# Editing a minibinder against a Peronosporaceae GST N-terminal domain-containing protein

The starting design is a 63-residue minibinder that sits on a mostly helical surface of a GST N-terminal domain-containing protein from Peronosporaceae.

Target sequence: MSTPAPLPQLYIYDHCPFCCRARVALGLKQVKYDVLFLANHDEATPIALVGSKQAPILVPVGEKPFPESWDIVSYVDTHYGGAPILKEASGREDLGKWIDTAMPLLVTLYLPRFHAAPLPEFTLRESRDYFKAKKEKSFGSFSDNIAKSPELVAQVNQLLLQLEPMLHSNHSVNAELSYDDLDLFGRLRGLTLVKGVEWPAKVRAFLEFFSEAGDVPLYDNVVKI

Starting binder: RISEAAYELLLRLIRNSDRYSDRDRDRARDELERRRDSDGGPFFGSYRNRDSPLGKLVRDAFQ

Here is the predicted structure of the unmutated complex.
Amino acid sequence: MSTPAPLPQLYIYDHCPFCCRARVALGLKQVKYDVLFLANHDEATPIALVGSKQAPILVPVGEKPFPESWDIVSYVDTHYGGAPILKEASGREDLGKWIDTAMPLLVTLYLPRFHAAPLPEFTLRESRDYFKAKKEKSFGSFSDNIAKSPELVAQVNQLLLQLEPMLHSNHSVNAELSYDDLDLFGRLRGLTLVKGVEWPAKVRAFLEFFSEAGDVPLYDNVVKI
Amino acid sequence: RISEAAYELLLRLIRNSDRYSDRDRDRARDELERRRDSDGGPFFGSYRNRDSPLGKLVRDAFQ
Repeated sequence: MSTPAPLPQLYIYDHCPFCCRARVALGLKQVKYDVLFLANHDEATPIALVGSKQAPILVPVGEKPFPESWDIVSYVDTHYGGAPILKEASGREDLGKWIDTAMPLLVTLYLPRFHAAPLPEFTLRESRDYFKAKKEKSFGSFSDNIAKSPELVAQVNQLLLQLEPMLHSNHSVNAELSYDDLDLFGRLRGLTLVKGVEWPAKVRAFLEFFSEAGDVPLYDNVVKI
Repeated sequence: RISEAAYELLLRLIRNSDRYSDRDRDRARDELERRRDSDGGPFFGSYRNRDSPLGKLVRDAFQ
């Protein structure tokens, strides 16, 4: 007979790769916490918490809110769930080059699909309109980018084949669990919204492992476009 | 070294960042040129320190 203890709070957007880093860290450390989804157009809430519009934001029990996904990961790993389990980012040049080549393609494919998907940050029409207006300035028309997706998907499929041998195992980028795992998971997750992506077996197993371990669902239940 | 496609995307993000001051955009552009010249890594994925003006612009672009 006790009142529930307060829990750490994590303010996020579901779609955001940087938020995925924090979610996976909390899951790996088996932390019980509250997820709070921000409306995408809501500037006031994150500004009141941390002085700028950004996510993720962690509010530890009895502590001040703070931002920056890697700072949150480090805090979670060192303050919860016993001894730290995450090695620092490896600095691997091959992975870095892969990421730089892939990211323009990945962003072009998944931003229009995040906009279209039934995500909690887009419950309000104002959030959908805000996101589309801001992103189309830098990334081009969402409808045009969807229309050219087959060509882009063919290139992504080749990049995923190149990525597969770079993974140490079905559940790790490197021999040991590290920041690289959280980073890559967050960068790849949005592609599960994209029709025609062909997942190499090892890459798909990697995604499934961290989705389960982090309690961060892949978008398998969303209609692919 | 940043790929040409990633470099052009980052330039577009800098130019279209209307929430940040001209000074912050200049700092982001200087950081981008430094990374291009030094074979810098990806969008900061392998590093912990992420308070750079460029890193903030990239984060904002995804959110």

All structures and binding changes here are computed, and none is confirmed by measurement.

The binder's first helix lays Leu9 and Leu13 against target Phe139. Its long loop runs past target Gly96, Asp100, Glu88 and Trp70. In its third helix, Arg59 forms a salt bridge with target Glu68, and Phe62 nestles among target Phe18, Met103, Val107 and Tyr110. This design is the current lead at the outset.

## Round 1: L9D + R50I

Binder Leu9 rests against target Pro104 and Phe139, and binder Arg50, in the loop, against target Trp70. The L9D + R50I variant is predicted to bind far less avidly than the current lead. No reliable bound arrangement emerges. A carboxylate on a nonpolar patch is a plausible cause, though R50I may contribute. Both edits are dropped.

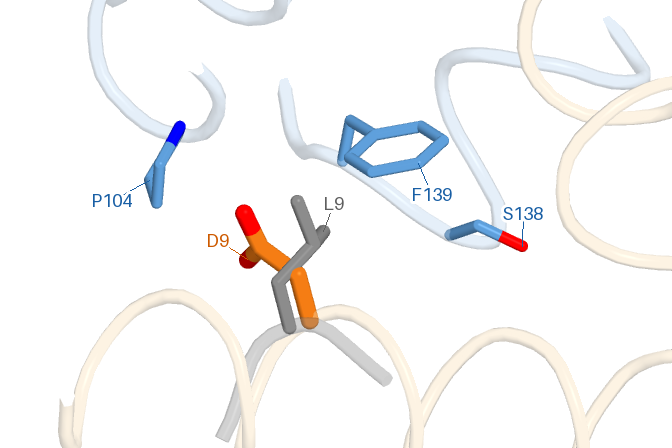
L9D beside target Pro104, Ser138 and Phe139, with the old side chain gray, the new one orange and target residues blue. Here and below, any dashes link polar atoms that lie close in one sampled model; only those that persist from model to model count as bonds in the text.

## Round 2: A5W + A6N

In the binder's first helix, Ala5 contacts target Pro104, while Ala6 grazes target Asp100 and Pro104. A5W + A6N is predicted to impair binding severely and is discarded. The variant cannot be placed with confidence. There may be too little room for larger side chains, but neither edit can be singled out.

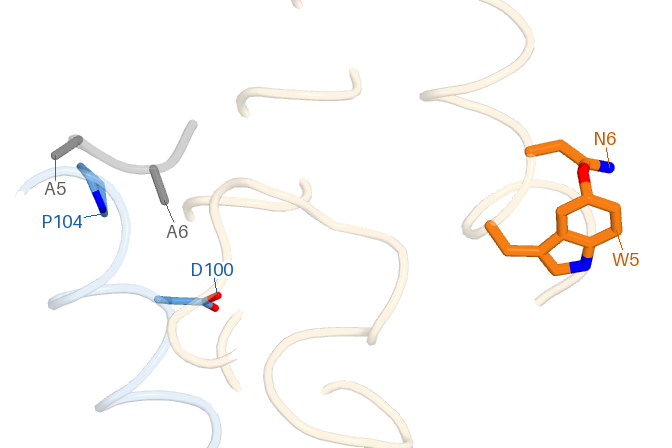
A5W + A6N laid onto the earlier design's pose, near target Asp100 and Pro104.

## Round 3: A6P

Binder Ala6, at the edge of target Asp100 and Pro104, now changes alone. The binder with A6P is expected to underperform the current lead by a wide margin, so alanine stays. Its position on the target is uncertain. Proline lacks the backbone NH that a helix uses and may distort this one.

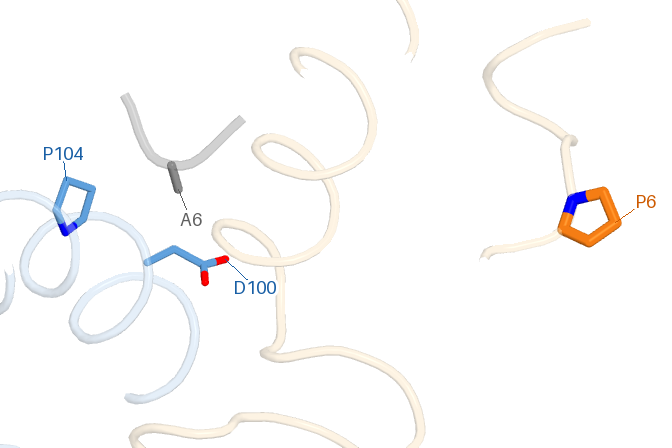
A6P laid onto the earlier design's pose, near target Asp100 and Pro104.

## Round 4: G40Y

Gly40, in the binder's loop, has no lasting target contact. There is reason to expect that G40Y makes binding much stronger. The tyrosine lies against target Glu93 and Lys97, probably covering the hydrocarbon stretches of their side chains. Binder Gly45 gains a backbone hydrogen bond to target Arg21, and binder Tyr47 a hydrogen bond to target Glu88. A better seated loop may outweigh the contacts lost in the third helix. This variant becomes the current lead.

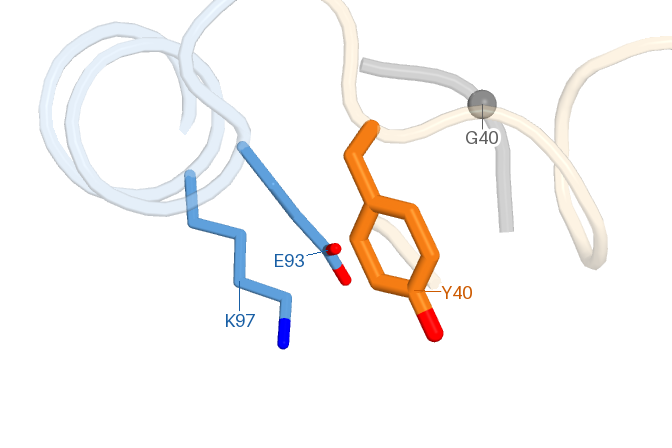
G40Y with target Glu93 and Lys97, the old binder laid onto the new pose.

## Round 5: A5S + L9F

Binder Ala5 now only brushes target Pro104, while binder Leu9 still meets target Pro104 and Phe139. The A5S + L9F variant is expected to bind less avidly than the current lead. The phenylalanine keeps both partners, the serine has none, and binder Asn16 loses its hydrogen bond to target Ser138. The ring may displace the helix, or serine may destabilize it. Neither is kept.

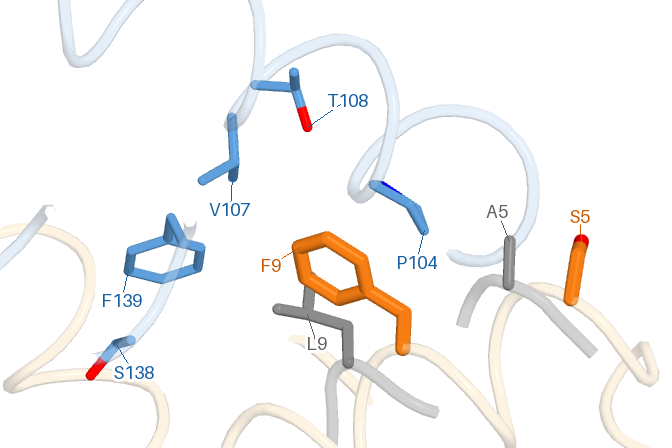
A5S + L9F near target Pro104, Val107, Ser138 and Phe139.

## Round 6: G41P + Y47P

In the loop, binder Gly41 skims target Gly96 and Asp100, and binder Tyr47 contacts target Trp70, Glu88, Ala89 and Tyr179. G41P + Y47P hardly moves predicted binding and is not carried forward. Binder Pro41 makes no steady contact, while Pro47 retains target Trp70 and Ala89. A stiffer loop might offset the lost interactions.

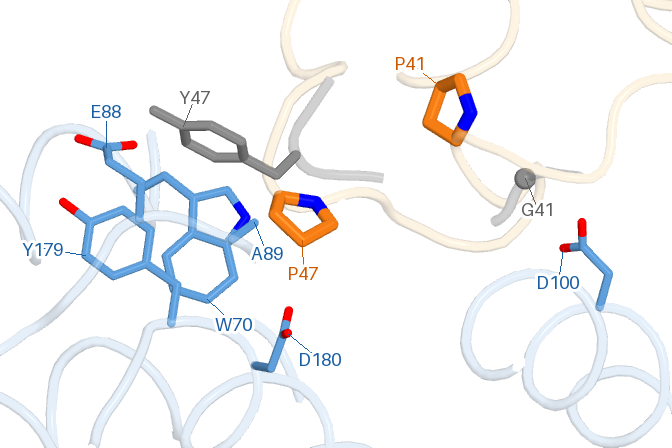
G41P + Y47P with target Trp70, Glu88, Ala89, Asp100 and Tyr179.

## Round 7: F44D + S46A

Binder Phe44 reaches from the loop to target Asp100, Met103 and Pro104, and its backbone hydrogen-bonds to target Arg187. Binder Ser46 has no steady partner. The binder with F44D + S46A is predicted to fall far behind the current lead and is discarded. The aspartate touches target Ile99 and approaches the like charge of target Asp183, while the alanine stays free. Lost aromatic packing and repulsion are likely causes, although F44D is not tested alone.

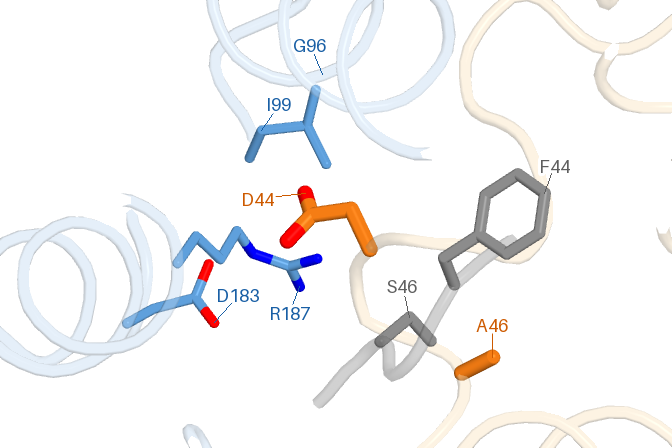
F44D + S46A with target Ile99, Asp183 and Arg187, the old binder laid onto the new pose.

## Round 8: Y47E + R59K

Binder Tyr47 occupies the patch around target Trp70, and binder Arg59 meets target Phe18 and Glu68. Y47E + R59K is expected to make binding neither stronger nor weaker. The glutamate still lies against target Trp70 and Tyr179. The lysine preserves arginine's packing and salt bridge and hydrogen-bonds to target Gln54, suggesting that either positive side chain serves. The current lead stands.

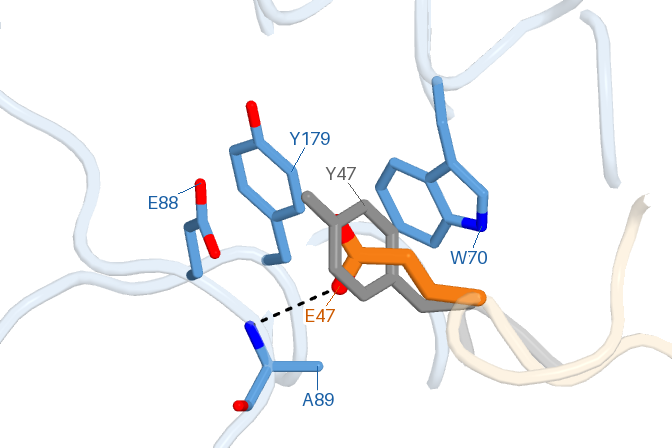
Y47E among target Trp70, Glu88, Ala89 and Tyr179.

## Round 9: D18Q + R50Y

Binder loop residues Asp18 and Arg50 respectively graze target Lys137 and lean on target Trp70. The D18Q + R50Y variant is predicted to bind much less avidly than the current lead and is dropped. The glutamine finds no partner, and the tyrosine moves to target Phe18, with a backbone hydrogen bond to target Glu68. Binder Arg19 trades target Lys53 for Glu43. This suggests a less favorable seating, for which either edit could be responsible.

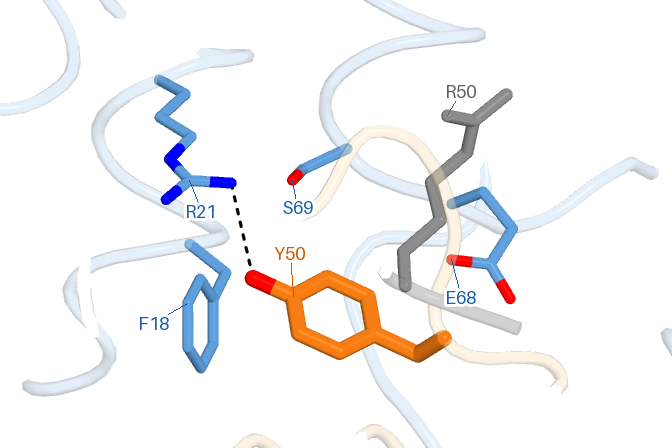
R50Y with target Phe18, Arg21 and Glu68, the old binder laid onto the new pose.

## Round 10: L13I + P42S

Binder Leu13, in the first helix, touches target Phe139, and binder Pro42, in the loop, touches target Gly96 and Ile99. L13I + P42S is worth a look, because it improves predicted binding. The isoleucine keeps target Phe139, and the serine makes only glancing contacts. Binder Gln63 gains target Phe18 and Lys135, but hydrogen bonds disappear elsewhere, so the contacts do not clearly explain the gain. Both edits enter the current lead.

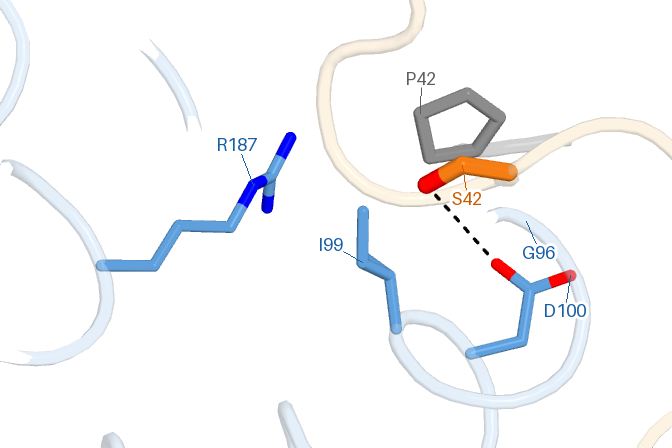
P42S near target Gly96, Ile99, Asp100 and Arg187.

## Round 11: Y40G

Binder Tyr40, lying on target Glu93 and Lys97, reverts to glycine. The binder with Y40G is expected to underperform the current lead. Glycine scarcely reaches either residue, and binder Phe44 leaves target Pro104. This supports the idea that the ring helps seat the loop, and tyrosine stays.

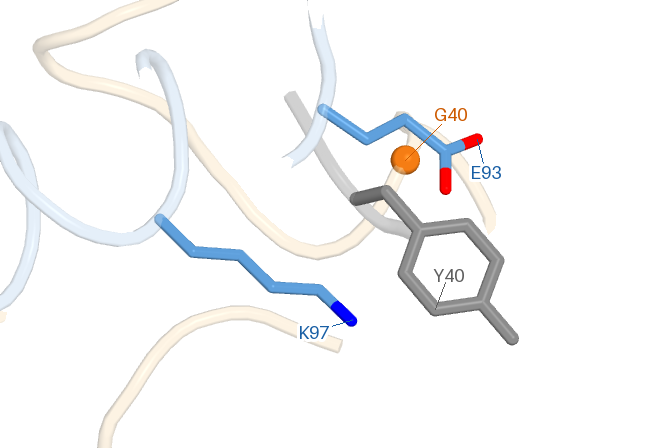
Y40G beside target Glu93 and Lys97.

## Round 12: I2L + Y47R

Binder Ile2, ahead of the first helix, contacts target Asp100. Binder Tyr47 hydrogen-bonds to target Glu88 beside Trp70. There is reason to expect that I2L + Y47R leaves binding about the same. The leucine keeps its predecessor's contact. The arginine lies along target Trp70 and Tyr179 and forms a salt bridge with Glu88, plausibly an even exchange. Neither edit is adopted.

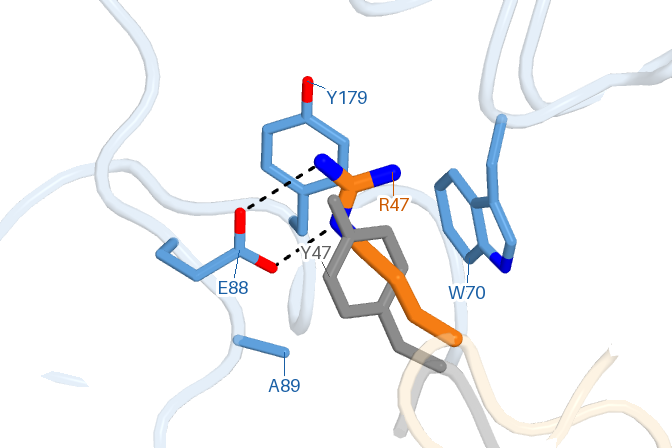
Y47R among target Trp70, Glu88, Ala89 and Tyr179.

## Round 13: Y47F

Binder Tyr47, set among target Trp70, Glu88, Ala89 and Tyr179, gives up its hydroxyl. The Y47F variant is predicted to bind less avidly than the current lead and is set aside. The ring only brushes target Trp70, and binder Tyr40, Phe44 and Arg50 each lose some packing. Proline and glutamate also lack the bond to target Glu88 yet are tolerated in their pairs, so withdrawal from the patch seems a better explanation than that bond alone.

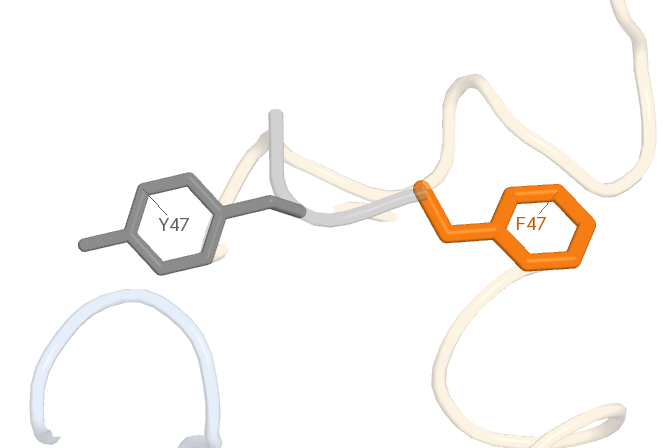
Y47F, the old binder laid onto the new pose, with no target residue close enough to draw.

## Round 14: Q63S

The binder's terminal Gln63 touches target Phe18 and Gln54 and hydrogen-bonds to target Ala55 and Lys135. Q63S has no clear effect on modelled binding. Serine retains only the backbone bond to target Lys135, suggesting that the glutamine side chain adds little. The current lead is unchanged.

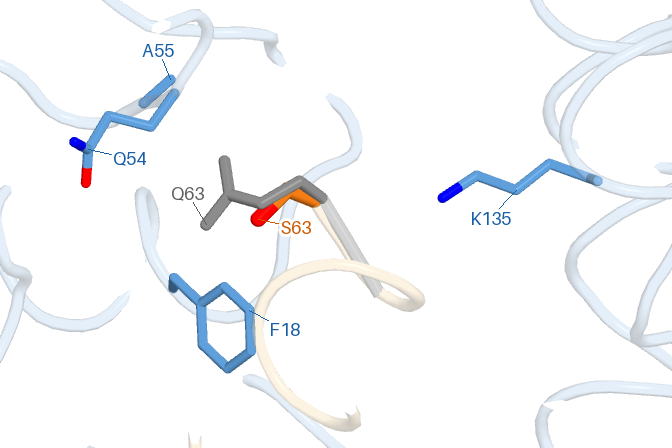
Q63S with target Phe18, Gln54, Ala55 and Lys135.

## Round 15: Y47R

Binder Tyr47, on the patch around target Trp70 and Glu88, becomes arginine with no accompanying edit. The binder with Y47R is predicted to match the current lead. Arginine again covers target Trp70 and Tyr179 and pairs with Glu88, so I2L was probably masking nothing earlier. Tyrosine is retained.

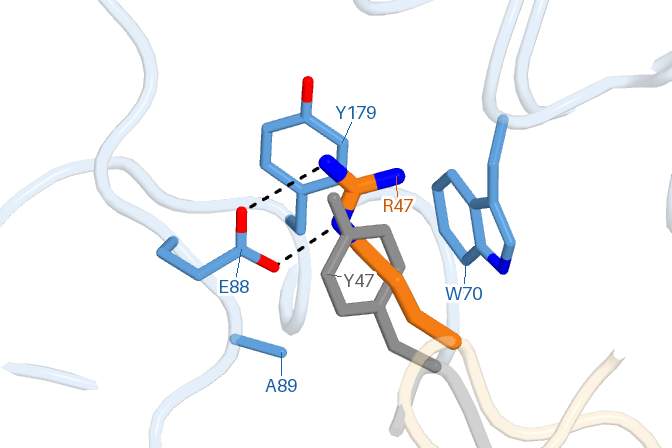
Y47R with target Trp70, Glu88, Ala89 and Tyr179.

## Round 16: D39Y

Asp39, in the binder's loop, has no persistent target contact. There is reason to expect that D39Y makes binding stronger. The new ring spreads over target Glu93, Gly96 and Lys97, taking the lysine over from binder Tyr40, and binder Ser42 settles onto target Gly96. Added packing probably helps, as may removing a negative charge near target Glu93. The edit is kept.

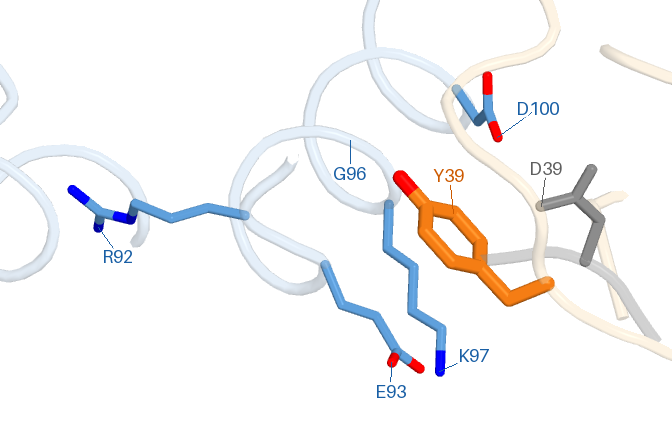
D39Y with target Glu93, Gly96 and Lys97.

## What this target wants from a binder

The best design carries L13I + D39Y + G40Y + P42S. Its interface is confidently modelled, and it is predicted to bind far better than the start.

Final binder: RISEAAYELLLRIIRNSDRYSDRDRDRARDELERRRDSYYGSFFGSYRNRDSPLGKLVRDAFQ

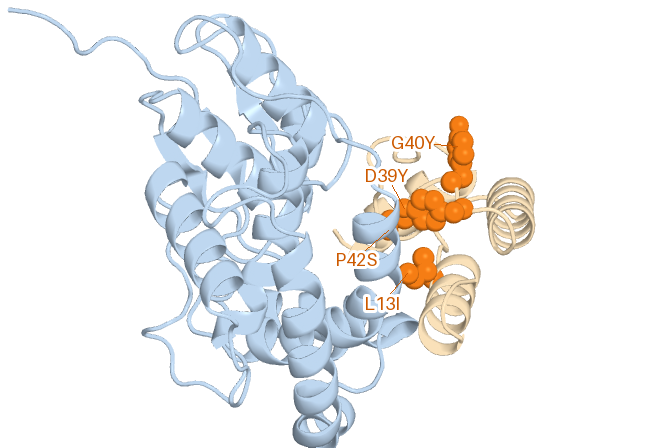
The whole final complex, with the target pale blue, the binder pale orange and side chains that differ from the start as orange spheres.

The predictions favor tyrosines at binder positions 39 and 40, against the target helix bearing Glu93 and Lys97. Single edits support both. Paired edits suggest aliphatic side chains at binder positions 9 and 13 for target Phe139, and phenylalanine at 44 for target Met103 and Pro104. Binder Ser42, introduced with Ile13, ends up hydrogen-bonded to target Asp100. Binder Phe62 fills a hydrophobic site, and a positive residue at 59 pairs with target Glu68, though neither feature is tested by removal.

Binder position 47 accepts varied side chains that stay against target Trp70, and positions 2 and 63 tolerate the substitutions tried. The predictions disfavor proline at binder position 6, glycine at 40 and phenylalanine at 47. Less certainly, because the edits come in pairs, they also argue against aspartate at 9 or 44, extra bulk at 5, 6 or 9, and replacing binder Arg50.